Student: How does a binder grip a site that mixes greasy side chains, charged groups and exposed backbone? The target is a PDZ domain-containing protein from Chlorophyta.

Target sequence: MRVPIGCARYSVSLRKPLGIVLEQDNKSGNIFVAEVKPDGSAARDGKISVGDQLIATSGVIYTTESDYGGATVKGGQQVVRLRVQGETFKTVSAAIGSHPGHMPVQLEFQRCDPAALAAEGGTTGK

The 69-residue starting minibinder: MSEEEKRLFEELFEFGFRLFFRAIAEGMSDEEFRRRLRAFYVRRMKEAGFSMKEIEEEVEKFYKMIKGR

In silico complex, binder last:
């Protein structure tokens, strides 16, 4: 997926509890950071800001060894990347929740310059 | 394997684990999960020229791979 003009993507690796509140925008379907709580790993890490869009999260699945699509998938604990676009809040939460105990969650966010975002939307608060 | 087939199988894999997390989130029965998985596999693999036998084999492989729970 191409990064829109005026936006940058970044990734973090955070131990649970993350201390972030995520919300889904009804119009776009995008999931964004509504709050960063002061007592979680997100606040300690310091990179995440309110308004950042969640692009992807890791999820944990447990597989048996298989020859799938011409590739060998190892048996056991597999960390997979779930793109958030088009997913409900519940599904994204299930993926984050699939991480055992102290396993860090890998999260990818997108942060956009408000001016660039306004121009792309065709709506301006200039 | 051709680049078209590689892209197809990547698409199938991605759909399967997206559906897996949806199934967890929604409390989806195994029967409903298999039904939706098969429907997508049939649609996409028939378009690519695979036989129904090949399609059923791939659906079963994916299902068994993740049903380890």
């Amino acid at each position: 997926m191409r990064v829109p003009i005026g936006c940058a993507r970044y990734s973090v690796s955070l131990r649970k509890p993350l201390g972030i509140v995520l919300e889904q925008d009804n119009k776009s379907g995008n999931i964004f950071v509504a709050e960063v709580k002061p007592d979680g790993s997100a606040a300690r890490d310091g990179k995440i800001s309110v308004g950042d869009q969640l692009i992807a999260t890791s999820g944990v699945i447990y597989t048996t060894e298989s020859d799938y699509g011409g590739a060998t998938v190892k048996g056991g604990q597999q960390v997979v990347r779930l793109r958030v676009q088009g997913e409900t809040f519940k599904t994204v939460s299930a993926a984050i929740g699939s991480h055992p105990g102290h396993m860090p969650v890998q999260l990818e966010f997108q942060r956009c310059d408000p001016a660039a975002l306004a121009a792309e939307g065709g709506t301006t608060g200039k | 394997m051709s680049e078209e087939e590689k892209r197809l199988f990547e698409e199938l894999f991605e759909f399967g684990f997206r559906l897996f997390f949806r199934a967890i989130a929604e409390g989806m029965s195994d029967e409903e999960f298999r039904r939706r998985l098969r429907a997508f596999y049939v649609r996409r693999m028939k378009e690519a020229g695979f036989s129904m036998k090949e399609i059923e084999e791939e659906v079963e492989k994916f299902y068994k791979m993740i049903k380890g729970r």

Tutor: It needs nonpolar surface to cover the greasy parts and partners for any polar groups it buries. Binder helix 1 lies across the target's Ile61, Val80 and Ala95 and reaches its charged Arg83 and Glu87, while all three binder helices meet the target loop carrying Tyr68. Every structure and binding effect here is computed, not measured. Each variant is compared with the template, the best design so far.

Student: What happens with Arg18Asp plus Ala25Met in the binder?

Tutor: The calculation strongly disfavors the pair. Arg18 forms a salt bridge with the target's Glu87 and hydrogen bonds to the backbone of its Arg83 and Gln85, while Ala25 rests against target Lys90 and Thr91. The variant has no reliable placement. Aspartate might repel Glu87, or methionine might crowd the target helix.

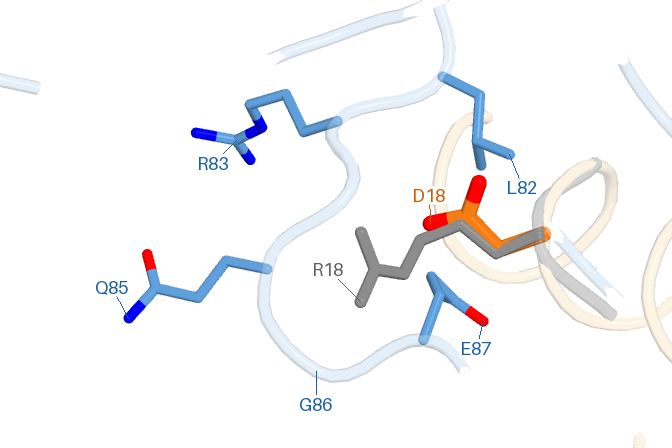
Arg18Asp overlaid on the template's pose near target Arg83 and Glu87, with the old side chain gray, the new one orange and target residues blue. These views use one predicted model apiece and draw its polar contacts as dashes; some don't hold up in repeat predictions, and the text doesn't count them.

Student: And Phe9Trp with Arg18Tyr?

Tutor: This variant is far less likely to bind, by the model. Phe9 lies against target Gly69, and Arg18 has the polar contacts just described. Both replacements bring bulky rings that may fit poorly, but with no trustworthy pose, neither can be singled out.

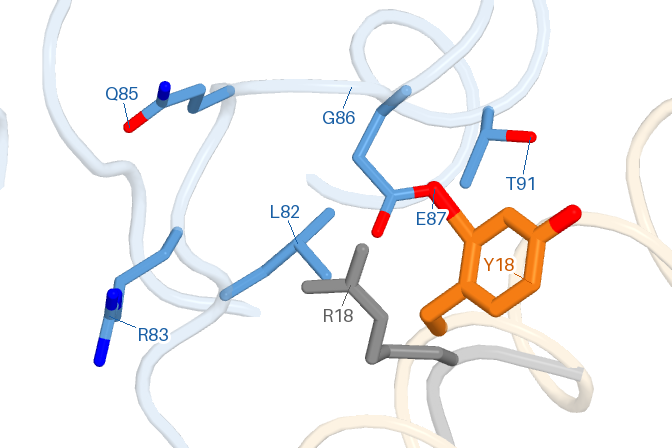
Arg18Tyr beside target Leu82, Arg83 and Glu87.

Student: What does Glu14Arg do?

Tutor: The modelled interaction gets weaker. Glu14 forms a salt bridge with target Arg83, whereas Arg14 finds no lasting contact. The likely cost is trading an attraction for a like charge.

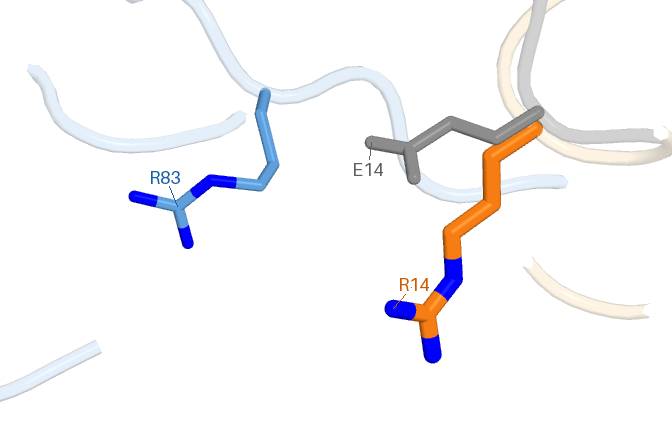
Glu14Arg and target Arg83.

Student: What about Lys64Asn, in helix 3?

Tutor: It is predicted to be neutral. Lys64 hydrogen bonds through its backbone to target Thr64, and Asn64 only grazes that residue, so the bond seems to contribute little. The template is unchanged.

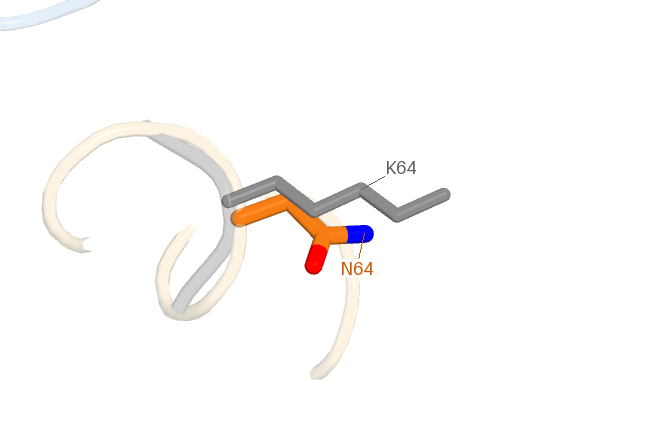
Lys64Asn, with no target residue near enough to draw.

Student: How does Arg18His fare?

Tutor: It is favored by the calculation and becomes the template. His18 gives up the salt bridge to target Glu87 and the bond to Gln85, but still sits against Leu82 and Glu87, bonds to the Arg83 backbone and now packs against Arg83 too. Arg18 holds a positive charge close to that target arginine, so a mostly uncharged histidine plausibly relieves repulsion.

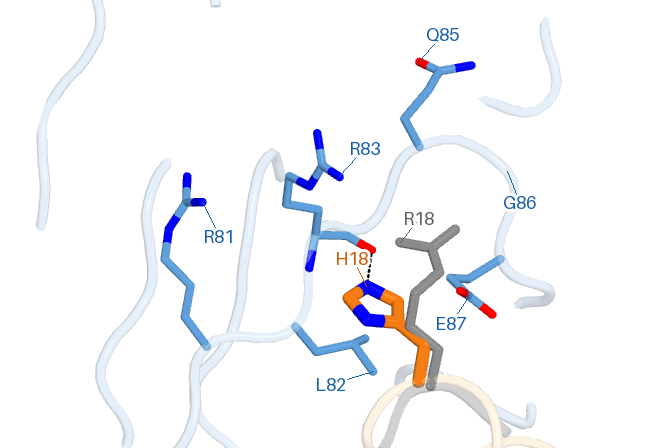
Arg18His among target Leu82, Arg83, Gln85 and Glu87.

Student: And Phe20Lys?

Tutor: The score is essentially level, so the template stays. Phe20 leans on target Ile61, which Lys20 hardly reaches, while binder Phe21 picks up a contact with target Val80. The ring at position 20 appears dispensable.

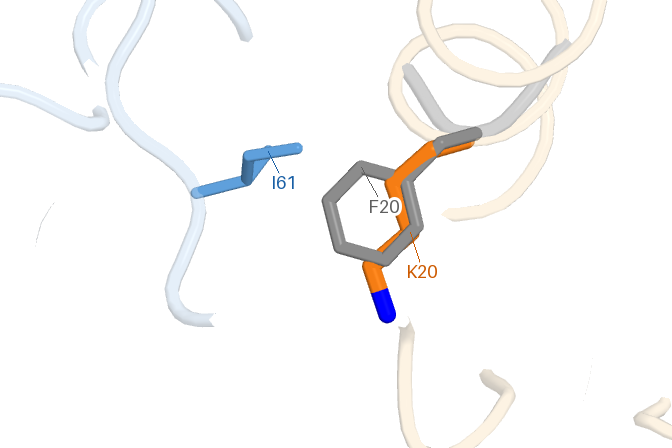
Phe20Lys next to target Ile61.

Student: What comes of Tyr41His, in helix 2?

Tutor: It is predicted to be strongly beneficial and is carried forward. Both rings pack against target Tyr68 and hydrogen bond to it, so that contact alone does not explain the gain. Elsewhere, binder Glu58 now meets Tyr68 and bonds to the backbone of target Gly69, and binder Phe17 exchanges target Ile61 for Arg81. Perhaps the smaller ring lets the target loop settle better between the helices.

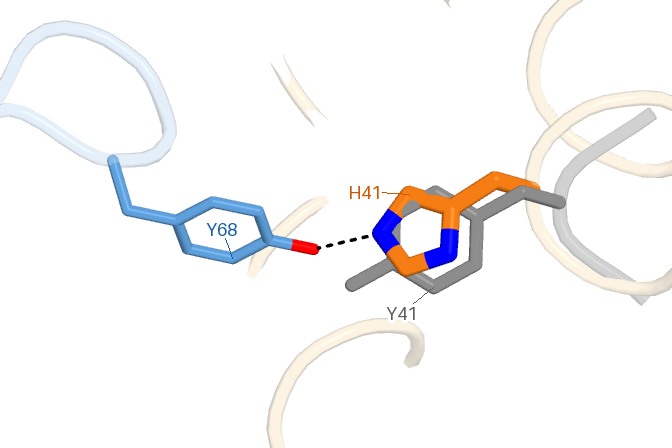
Tyr41His with target Tyr68.

Student: What about Phe20Asn together with Phe21Thr?

Tutor: That variant is far inferior by the score, and its placement is uncertain. In the template, Phe20 touches target Ile61, while Phe21 spans Gly59, Ile61, Ala94, Ala95 and Ser98, between a target strand and helix. Small polar side chains would leave that surface poorly covered. Since position 20 tolerates lysine, I suspect Phe21Thr, though the pair cannot establish it.

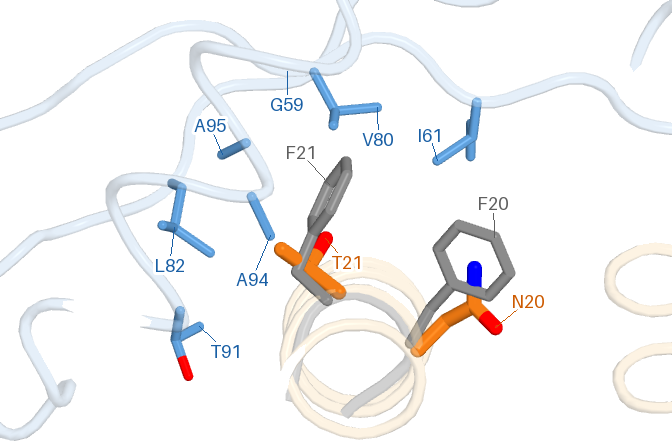
Phe20Asn and Phe21Thr overlaid on the template's pose near target Ile61, Val80 and Ala95.

Student: And Phe17Ile with Phe62Tyr?

Tutor: The modelled interaction gets stronger, and both enter the template. Ile17 keeps the contact with target Val80 and drops the one with Arg81. Binder Tyr62 lies against target Tyr68, as Phe62 does. A compact, branched side chain may suit the target strand, but the contacts show no clear cause, and neither substitution can take the credit alone.

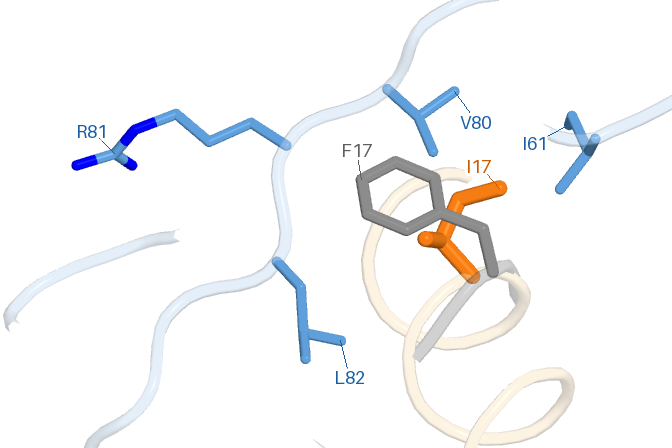
Phe17Ile near target Ile61, Val80 and Arg81.

Student: What is the effect of His41Ile?

Tutor: It is predicted to be severely deleterious. His41 packs and hydrogen bonds with target Tyr68, and Ile41 keeps no stable target contact. Binder Phe9 also loses target Tyr68 and Gly69, and Phe21 loses Leu82, although Phe13 gains Val80. Tyrosine and histidine both offer a ring and a hydrogen-bonding group, which suggests that the loop needs more here than a greasy surface.

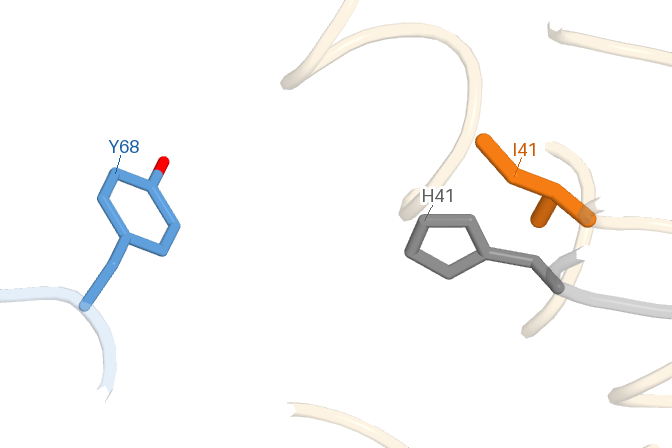
His41Ile with target Tyr68.

Student: And Met1Ser?

Tutor: The calculation is indifferent, and the template keeps methionine. By now Met1 only brushes target Gly69, and Ser1 has no persistent contact, so there is probably little to lose.

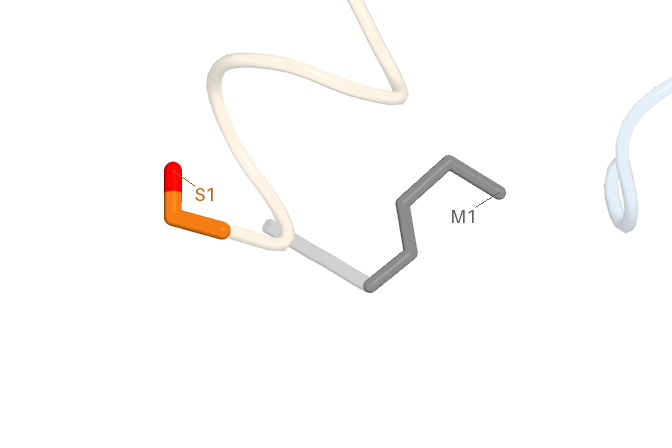
Met1Ser, with the old binder overlaid on the new pose and no target residue near enough to draw.

Student: What about Leu12Gly?

Tutor: By the model, binding becomes much less likely. Leu12 scarcely meets target Tyr68, and Gly12 has no consistent contact. Yet binder His41 loses both its packing and its hydrogen bond with Tyr68, and Phe9 loses target Gly69, while Ile17 gains target Ile61. Glycine tends to destabilize helices and removes leucine's bulk, so the damage is probably indirect, through the structure that holds the target loop.

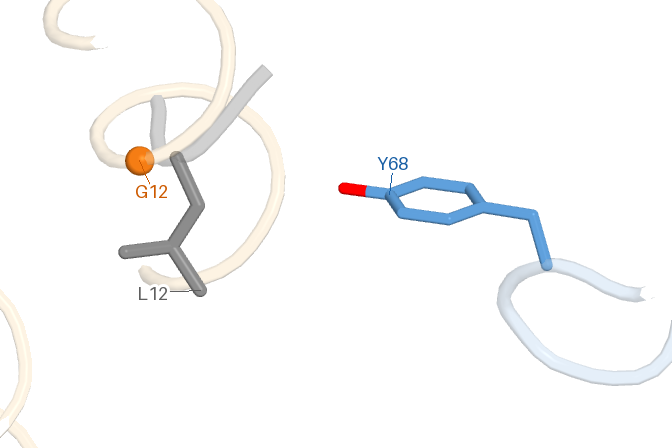
Leu12Gly near target Tyr68.

Student: How about His18Gln with Tyr62Phe?

Tutor: Together they are predicted to be neutral, and the template stands. Gln18 reproduces the packing of His18 and its hydrogen bonds to target Glu87 and the Arg83 backbone. Phe62 still meets target Tyr68. Binder Phe13 gains target Tyr68 and Val80, while binder Arg22 comes near the like-charged Arg83. Unless effects cancel, position 18 accepts another uncharged hydrogen-bond donor, and the hydroxyl at binder position 62 matters little.

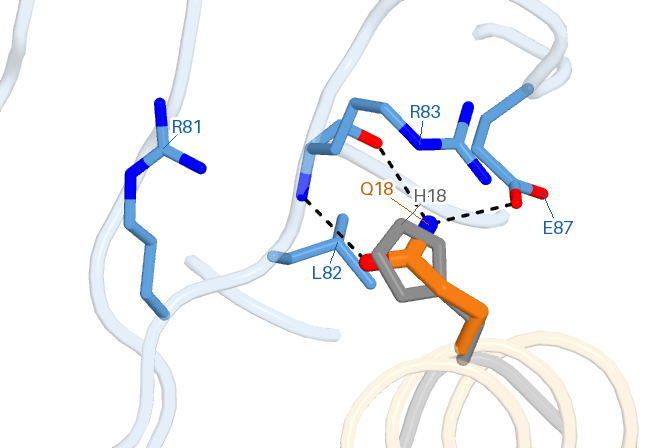
His18Gln beside target Leu82, Arg83 and Glu87.

Student: And Phe21Val with Lys64Glu?

Tutor: They are heavily disfavored by the calculation, with no dependable pose. Phe21 covers a broad patch, now including target Leu82, and valine is probably too short to replace it. Lys64 bonds to target Thr64 through its backbone and tolerates asparagine, which points toward Phe21Val, though the charge reversal could contribute.

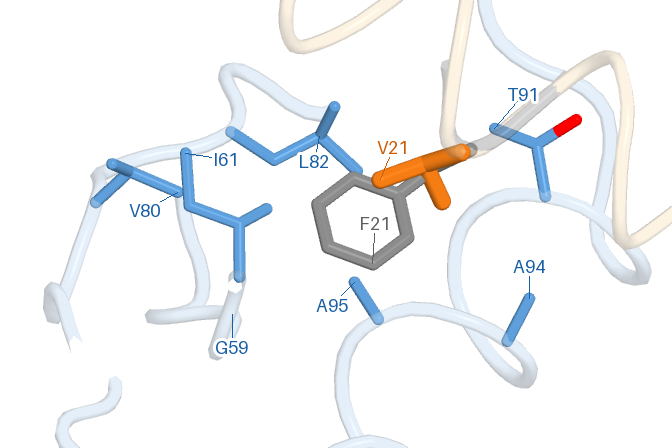
Phe21Val overlaid on the template's pose near target Ile61, Leu82 and Ala95.

Student: What does Phe21His do?

Tutor: The modelled interaction gets much weaker, and again the binder cannot be placed with confidence. This time position 21 alone is responsible. Histidine keeps a ring, but a smaller, polar one, facing target Ile61, Leu82, Ala94 and Ala95. Together with the threonine and valine variants, this suggests that the patch needs both size and hydrophobicity.

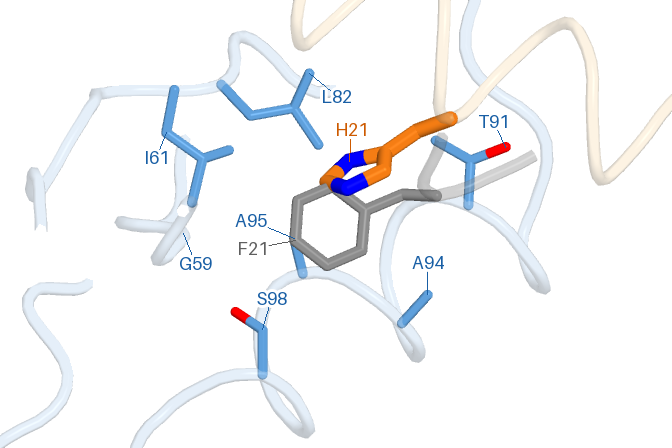
Phe21His among target Ile61, Leu82, Ala94 and Ala95.

Student: And Ile17Phe with Glu58Lys?

Tutor: The pair is inferior by the score. Phe17 keeps target Val80 and regains Arg81. Lys58 still touches target Tyr68 but lacks the glutamate's hydrogen bond to the Gly69 backbone. Binder Phe21 loses target Leu82 and Ala94, and His41 stops packing against Tyr68, despite new contacts from binder Phe13 to Val73 and Lys61 to the Asp67 backbone. Either the bulkier ring or the lost hydrogen bond could be responsible.

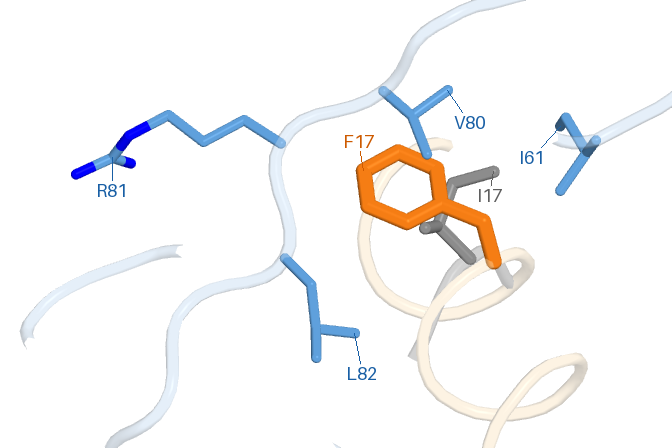
Ile17Phe near target Val80, Arg81 and Leu82.

Student: Which design comes out best overall?

Tutor: The one carrying Phe17Ile, Arg18His, Tyr41His and Phe62Tyr. It is far superior to the start by the score, and its interface is predicted with confidence.

Final sequence: MSEEEKRLFEELFEFGIHLFFRAIAEGMSDEEFRRRLRAFHVRRMKEAGFSMKEIEEEVEKYYKMIKGR

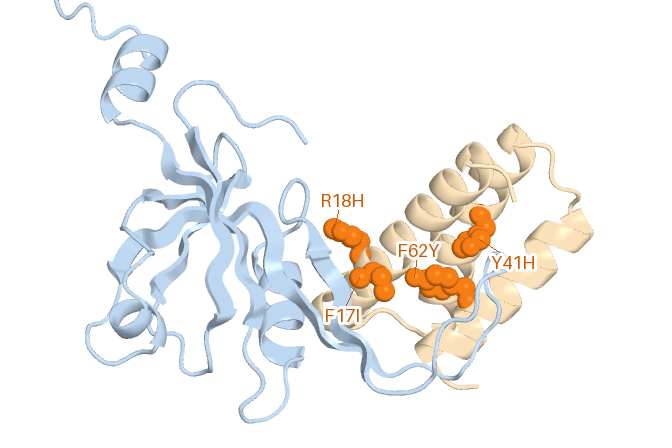
The final complex, with the target pale blue, the binder pale orange and the side chains that differ from the start as orange spheres.

Student: So what does this target want from a binder?

Tutor: The predictions favor a large hydrophobic ring at binder position 21, between the target's strand and helix, with isoleucine tentatively preferred at 17 against target Val80. Near target Arg83 and Glu87, they favor an acid at binder position 14 and a medium-sized, uncharged hydrogen-bond donor at 18, histidine or probably glutamine. Around target Tyr68, they favor a small hydrogen-bonding ring at binder position 41, accompanied by Glu58, an aromatic residue at 62 and a supporting Leu12. Binder positions 1, 20 and 64 each tolerate a polar replacement.

They argue against a positive charge beside target Arg83, a small or polar residue at binder position 21, a purely aliphatic one at 41, and glycine at 12 in helix 1.